# A minibinder against the CbiX protein of Eubacteriales

A phenylalanine stands out from one helix of this target, with polar side chains around it and a proline at the start of the same helix. The target is the cobalamin (vitamin B12) biosynthesis protein CbiX from Eubacteriales, possibly a single domain of it, and the binder was a helical miniprotein of 72 residues. All structures here were computed, so every effect on binding is a prediction and not a measurement.

Target sequence: MQEGVIVLAHGSRYPKANQEIFQITEQVKIIGGITSVETCFLQFGQPTLPQVVEEMNRTGIKAVTVVPLLLAVGSHIQEDLPELLKEQKKRYPHMTFRLAPHLGADRRIAEIVIDRMKQGSEIKHEF

Starting binder: GIEDKLRELVSMIRNNTFNSEYKQLYVELADLVVDKNGEKLFDAVQEAAAAKDDATAEKIIKKFVAYIEKNQ

A model of the two together, with the target as the first chain:
Amino acid sequence: MQEGVIVLAHGSRYPKANQEIFQITEQVKIIGGITSVETCFLQFGQPTLPQVVEEMNRTGIKAVTVVPLLLAVGSHIQEDLPELLKEQKKRYPHMTFRLAPHLGADRRIAEIVIDRMKQGSEIKHEF
Amino acid sequence: GIEDKLRELVSMIRNNTFNSEYKQLYVELADLVVDKNGEKLFDAVQEAAAAKDDATAEKIIKKFVAYIEKNQ
């Protein structure tokens, strides 16, 4: 079974924020040795979820796992993600869609914070 | 140059092609966006490309190129 992974981000009108998401997705692909890992944005970026799923269908992917690249989710996103995937399932009934949990309060994220504590640059006031 | 890269990005979005080359072009062009005007133009050209609105995409490509040249 050909499988794909979608890293789902919120998206931003600030392009450098979306740029960082693409960089994370490339690292996931390389570190995981995964051949089909793609980014999608809920808003303000391309590709969107329907665009990525359409491409994966066209290239023969049969099962898709969506990983929300979010530290925390509000009720709006928690309710919307399953509905978005149900819509894709209706359009591509031959495909399997799995929704993974968001990143959340993972210990590895806390370890990243500890690392960043050592990299602070002093904010100076200019008179 | 920059116009060619922007036209390639627009073409890739229009043709639903989101590979590593698309991401590289996105990164290069995003680095040239330095204010809210650039953010609006970059967002608008991508939306026009996704909608396959070639006339709007062409107009915004020219505006974005002019924006980049002004901010060099």

In the starting model, the binder's second helix lay across the target's P15, N18, Q19 and F22. The binder's first helix and the following loop reached toward target Q46, P47 and Q51, while its third helix approached target Y14 and P15. Each variant added one mutation to the running best and was compared with it.

## From the Q46 loop to P15

The binder carrying F18→Y was predicted to underperform the starting design. Binder F18, in the loop after the first helix, had packed against target Q46, P47 and Q51. With tyrosine there, the complex could not be modelled with confidence, so its contacts are unknown. Tyrosine adds only a hydroxyl, which may have lacked either room or a hydrogen-bonding partner.

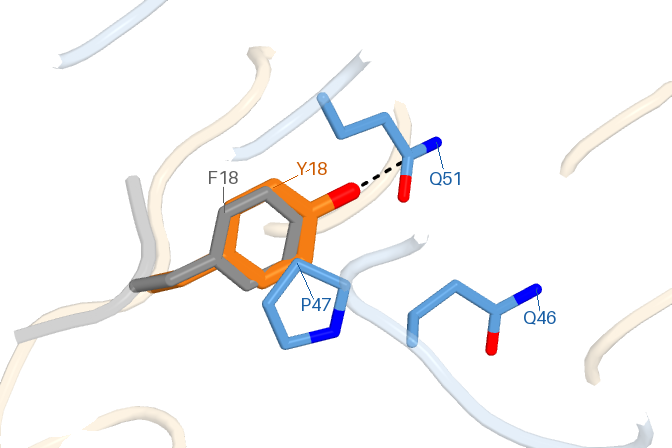
F18→Y beside target Q46, P47 and Q51, with the old side chain in gray, the new one in orange and the target's residues in blue. Only one of the repeated predictions is pictured each time, with dashes for its possible hydrogen bonds; the discussion ignores those that don't recur across predictions.

The K23→L variant was expected to associate less readily than the running best. On the binder's second helix, K23 had rested against target F22 and formed a salt bridge with target E38. Leucine could in principle cover an aromatic ring, but it offers nothing to a carboxylate. No reliable pose emerged, leaving the lost charge pair a plausible but unconfirmed cause.

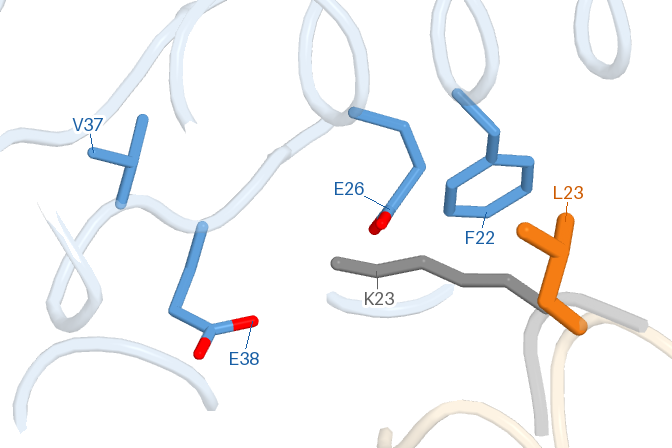
K23→L with target F22, E26, V37 and E38.

In this binder, E39→V left predicted binding about the same. The glutamate, on the third helix, had packed against target Y14 and P15, whereas valine touched target R13. Nearby, binder F42 moved from P15 to target R13 and F44, and binder D35 gained a salt bridge with target K16. Binder V33 left P15, and V27 lost a backbone hydrogen bond to target Q19. This edge seemed able to trade contacts at little cost, and E39 was retained.

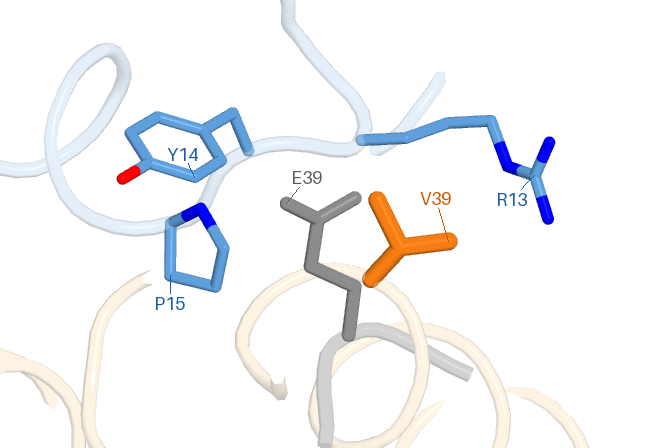
E39→V with target R13, Y14 and P15.

A30→Y appeared strongly unfavorable to binding in the predictions. Binder A30, on the second helix, had sat directly against target P15, and the tyrosine variant gave no trustworthy complex. A methyl group lets a helix approach a proline ring closely. A large aromatic side chain probably held the two surfaces apart, although there was no dependable model to show a clash.

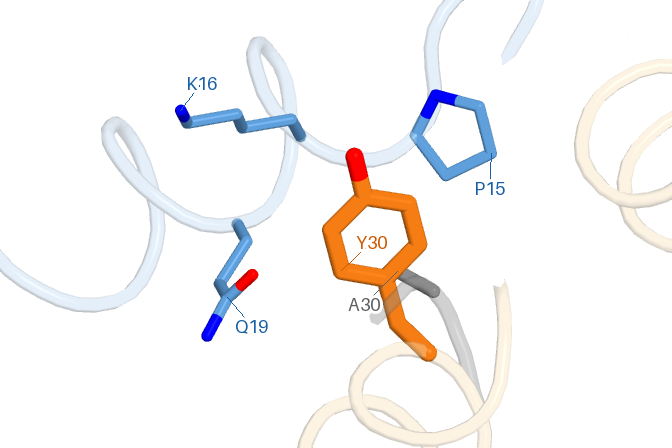
A30→Y with target P15, K16 and Q19.

## The Q51–R58 helix and the R13 edge

The N16→I change helped predicted binding, and this variant became the running best. The asparagine, in the binder's first loop, had hydrogen-bonded to the backbone of target Q51. Isoleucine instead packed along target Q51, E54 and E55, and its backbone formed a hydrogen bond with R58. Binder F18 also gained packing and a backbone hydrogen bond with E55.

Glutamine and glutamate carry methylene groups beneath their polar tips, so even this polar helix could offer a shelf for a hydrophobic side chain. The broader loop contact apparently outweighed changes elsewhere: binder V33 and F42 left target P15, V27 lost its backbone hydrogen bond to Q19, and binder K23 came near the like-charged target K29.

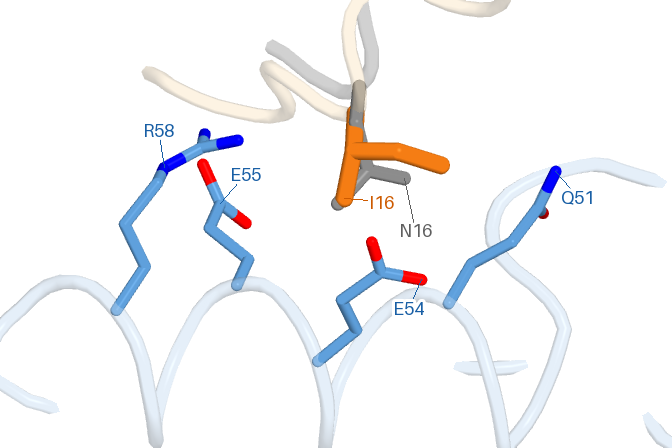
N16→I with target Q51, E54, E55 and R58.

The binder carrying I16→L fell short of the running best in predicted binding. Leucine kept the packing on target Q51 and E54 and the backbone hydrogen bond to R58, but no longer touched E55. Binder F18 lost target Q46, while binder F42 picked up G45. Since the two side chains are isomers, shape was the likely difference, with isoleucine's branch near the backbone fitting this shelf better.

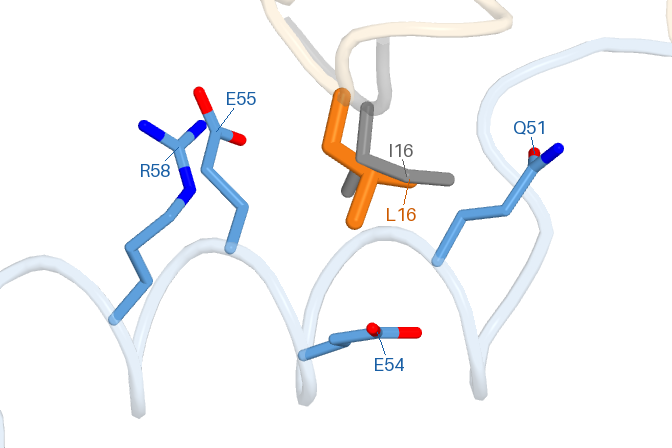
I16→L with target Q51, E54, E55 and R58.

The E39→F variant was computed to associate about as readily as the running best and was not carried forward. By now, binder E39 packed on target R13 and Y14, with a salt bridge to the former and a hydrogen bond to the latter. Phenylalanine kept the packing without those polar interactions. Target K16 also switched its salt bridge from binder D35 to D31 and gained contact with binder A30. As with valine, the result suggested that position 39 did not need a charge.

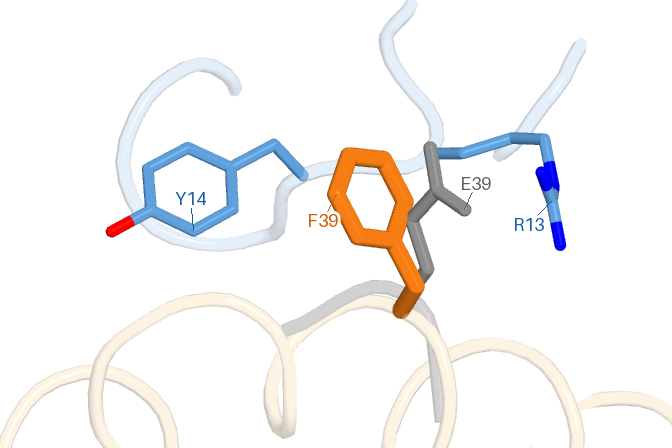
E39→F with target R13 and Y14.

## Around F22, Q19 and R58

When placed in the running best, K23→Y was unfavorable to predicted binding. Tyrosine still packed on target F22, hydrogen-bonded to E38 and to the backbone of T39, and removed the close approach of like charges at target K29. However, the salt bridge with E38 was gone, and binder F18 lost its contact with target Q46. Neutral hydrogen bonds seemed an inadequate substitute for the charge pair.

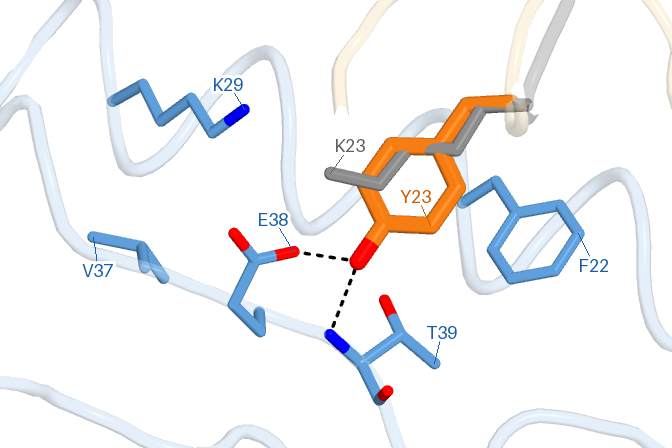
K23→Y with target F22, K29, V37, E38 and T39.

The V27→A change improved predicted binding and was carried forward alongside I16. Both side chains, on the binder's second helix, packed against target Q19, and no contacts changed elsewhere, so the contacts do not explain the gain. Alanine favors a helix more than valine does, and its smaller size may also have eased the fit against Q19.

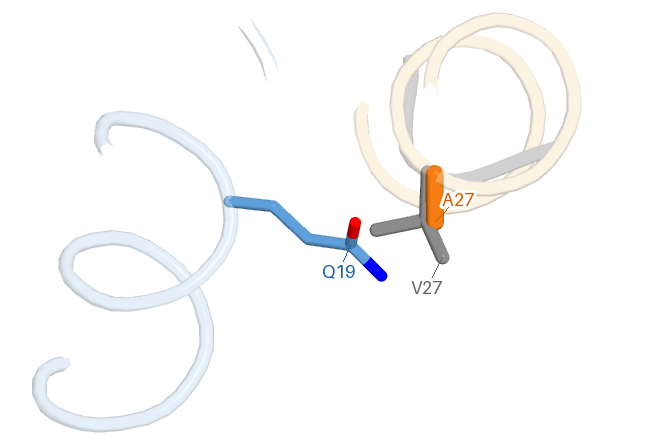
V27→A with target Q19.

With K23→H, the binder was predicted to underperform the running best. Histidine kept the packing on target F22 and avoided the like charge at K29, but it made only a hydrogen bond to E38 where lysine had made a salt bridge. Histidine is shorter and mostly uncharged at neutral pH. Together with leucine and tyrosine, it pointed to a need for a long, positively charged side chain here.

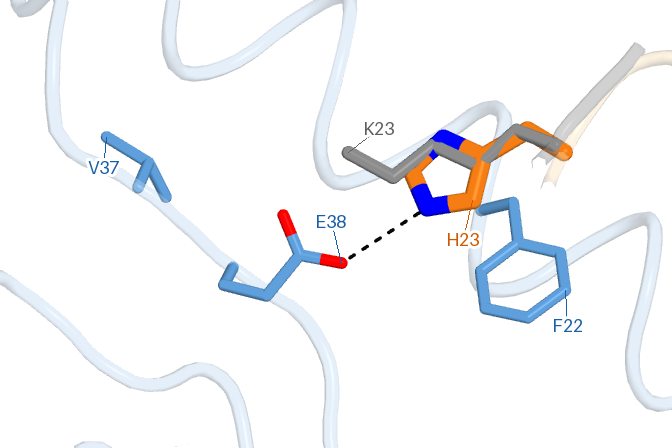
K23→H with target F22, V37 and E38.

The Y26→T variant was expected to bind less readily than the running best. From the middle of the second helix, binder Y26 had stretched across target P15, N18, Q19 and F22 and hydrogen-bonded to N18. Threonine made just a hydrogen bond to Q19. Binder A27 also lost its packing on Q19, and F18 lost target Q46. A small hydroxyl-bearing residue probably could not replace the surface that the ring had covered.

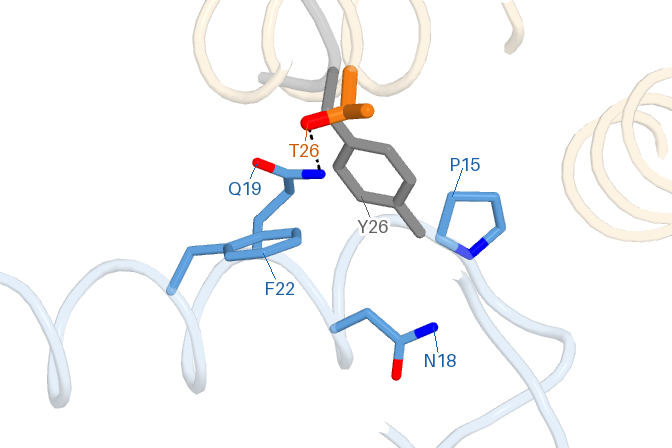
Y26→T with target P15, N18, Q19 and F22.

In this binder, T17→R made no real difference to predicted binding and was not kept. The threonine, between I16 and F18 in the binder's loop, had only grazed target E55 and R58. Arginine brought its positive charge close to R58, while binder I16 gained packing on that same residue. These effects may have cancelled, or the position may have been too exposed to matter much.

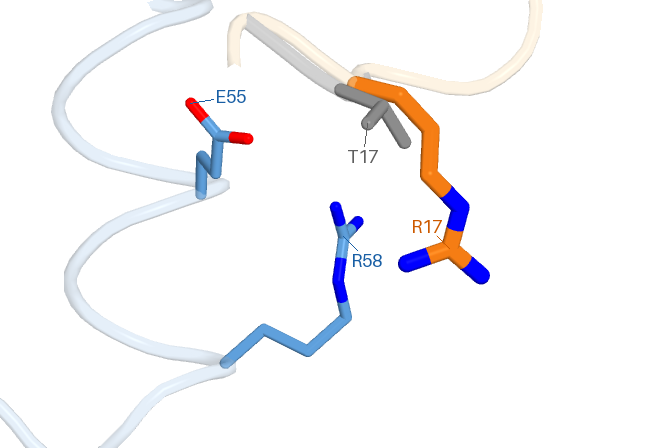
T17→R with target E55 and R58.

The models indicated that Y22→L was highly unfavorable to binding. Binder Y22, early in the second helix, had packed on target F22 and hydrogen-bonded to the backbone of target Q46, linking the two sides of the site. The leucine variant could not be placed confidently on the target. Leucine removes both the aromatic ring and the hydroxyl, so this variant could not show which mattered more.

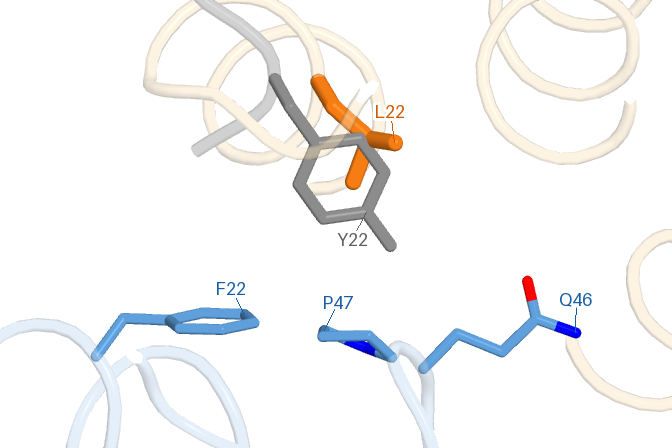
Y22→L with target F22, Q46 and P47.

## The binder's third helix and first loop

The L41→V change hurt predicted binding. In the running best, L41 on the binder's third helix reached target P15, whereas the shorter valine made no consistent contact with the target. Binder F42 shifted onto P15, giving up target R13 and F44. The loss of reach may explain the result, though valine could also have weakened the binder's own helix or core.

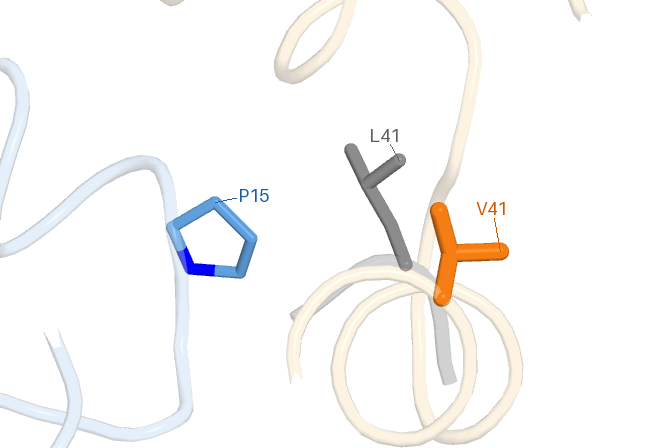
L41→V with target P15.

The binder carrying D43→A roughly matched the running best in predicted binding and was set aside. The aspartate, also on the third helix, had formed a salt bridge with target R13, and alanine had no lasting contact with the target. That bridge apparently contributed little, as is common for charge pairs exposed to water.

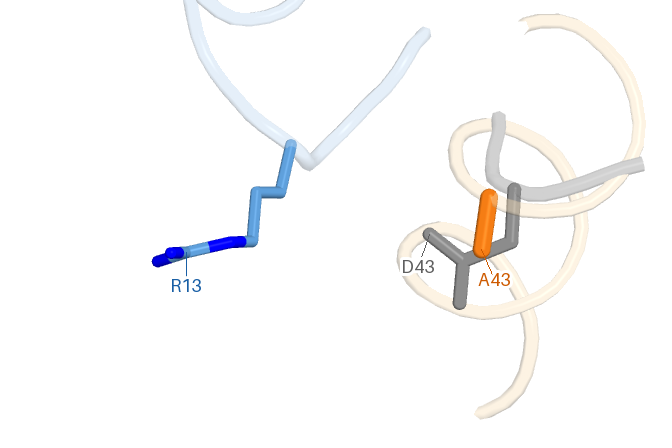
D43→A with target R13.

The D43→L variant was predicted to associate more readily than the running best and replaced it. Leucine gave up the salt bridge with target R13 and packed on target F44. Binder V33 and F42 returned to target P15, F42 left R13, and binder K23 moved away from target K29, while binder N15 lost a backbone hydrogen bond to R58. Because alanine had removed the same charge without benefit, the gain probably came from the added hydrophobic contact and the accompanying adjustment of the pose.

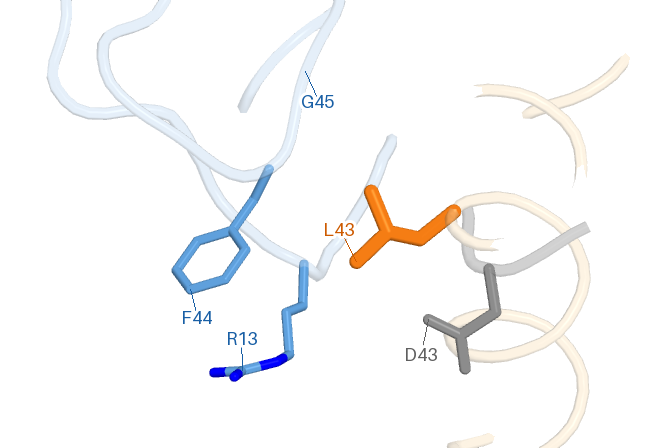
D43→L with target R13, F44 and G45.

In this binder, I16→G reduced predicted binding. Glycine preserved the backbone hydrogen bond to target R58 but lost the packing on Q51, E54 and E55. The backbone bond alone thus seemed insufficient, supporting the view that isoleucine's side chain did useful work. Glycine may also have made the loop more flexible.

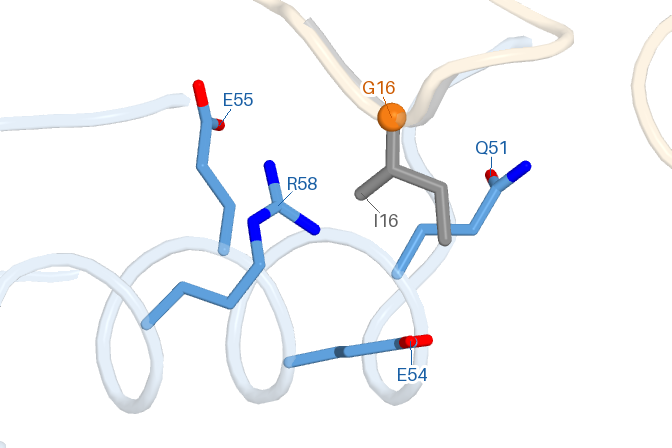
I16→G with target Q51, E54, E55 and R58.

A50→I proved strongly unfavorable to modelled binding. Binder A50, on the third helix, had made only glancing contact with target Q46 and Q51, and isoleucine packed on Q46. That added contact does not account for so large a decline. A bulky, branched side chain may have crowded the region around Q46 or strained the binder's helix packing.

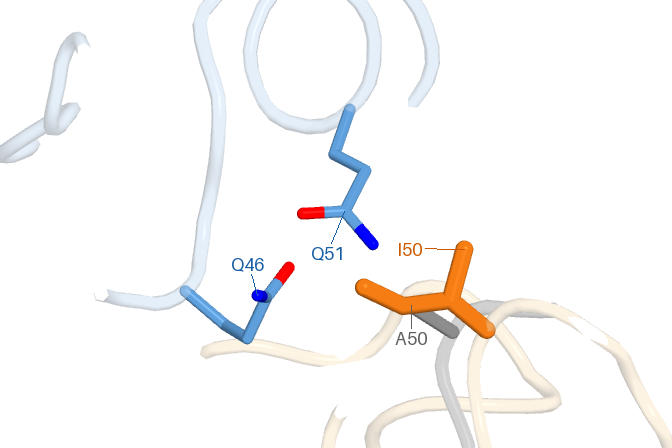
A50→I with target Q46 and Q51.

## The whole interface

The best design overall combined N16→I, V27→A and D43→L. It was predicted to bind far better than the starting design, and its interface was modelled with confidence.

Final binder: GIEDKLRELVSMIRNITFNSEYKQLYAELADLVVDKNGEKLFLAVQEAAAAKDDATAEKIIKKFVAYIEKNQ

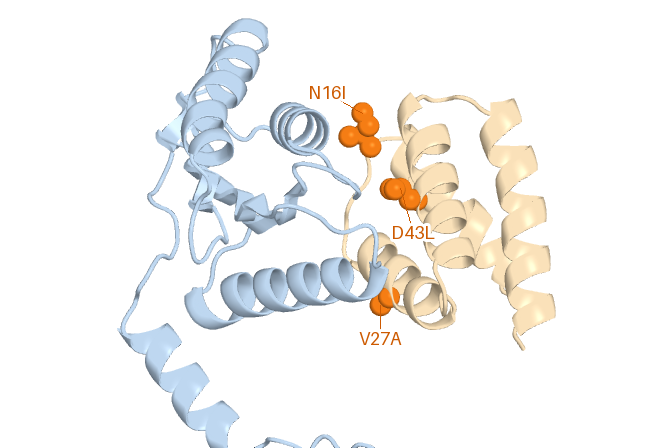
The final complex, with the target in pale blue, the binder in pale orange and the side chains that differ from the start as orange spheres.

At the center of this site, the predictions favor tyrosines at binder positions 22 and 26, both packing on target F22 and hydrogen-bonding to the Q46 backbone and to N18, respectively. Beside them, they favor lysine at 23 to pair with target E38. In the binder's loop, they favor phenylalanine at 18 against target Q46 and P47, and isoleucine at 16 along target Q51, E54 and E55. On the third helix, leucine is preferred at 43, against target F44, and over valine at 41.

Where the helices come close to the target, the predictions favor alanine: at binder 27 against Q19, at 30 against P15 and at 50 near Q46. Binder positions 17 and 39 tolerated the replacements tried, and salt bridges to target R13 appeared dispensable. The changes to avoid, on these predictions, are added bulk at 30 or 50, a hydroxyl on the ring at 18, smaller nonaromatic residues at 22 or 26, and loss of the positive charge at 23.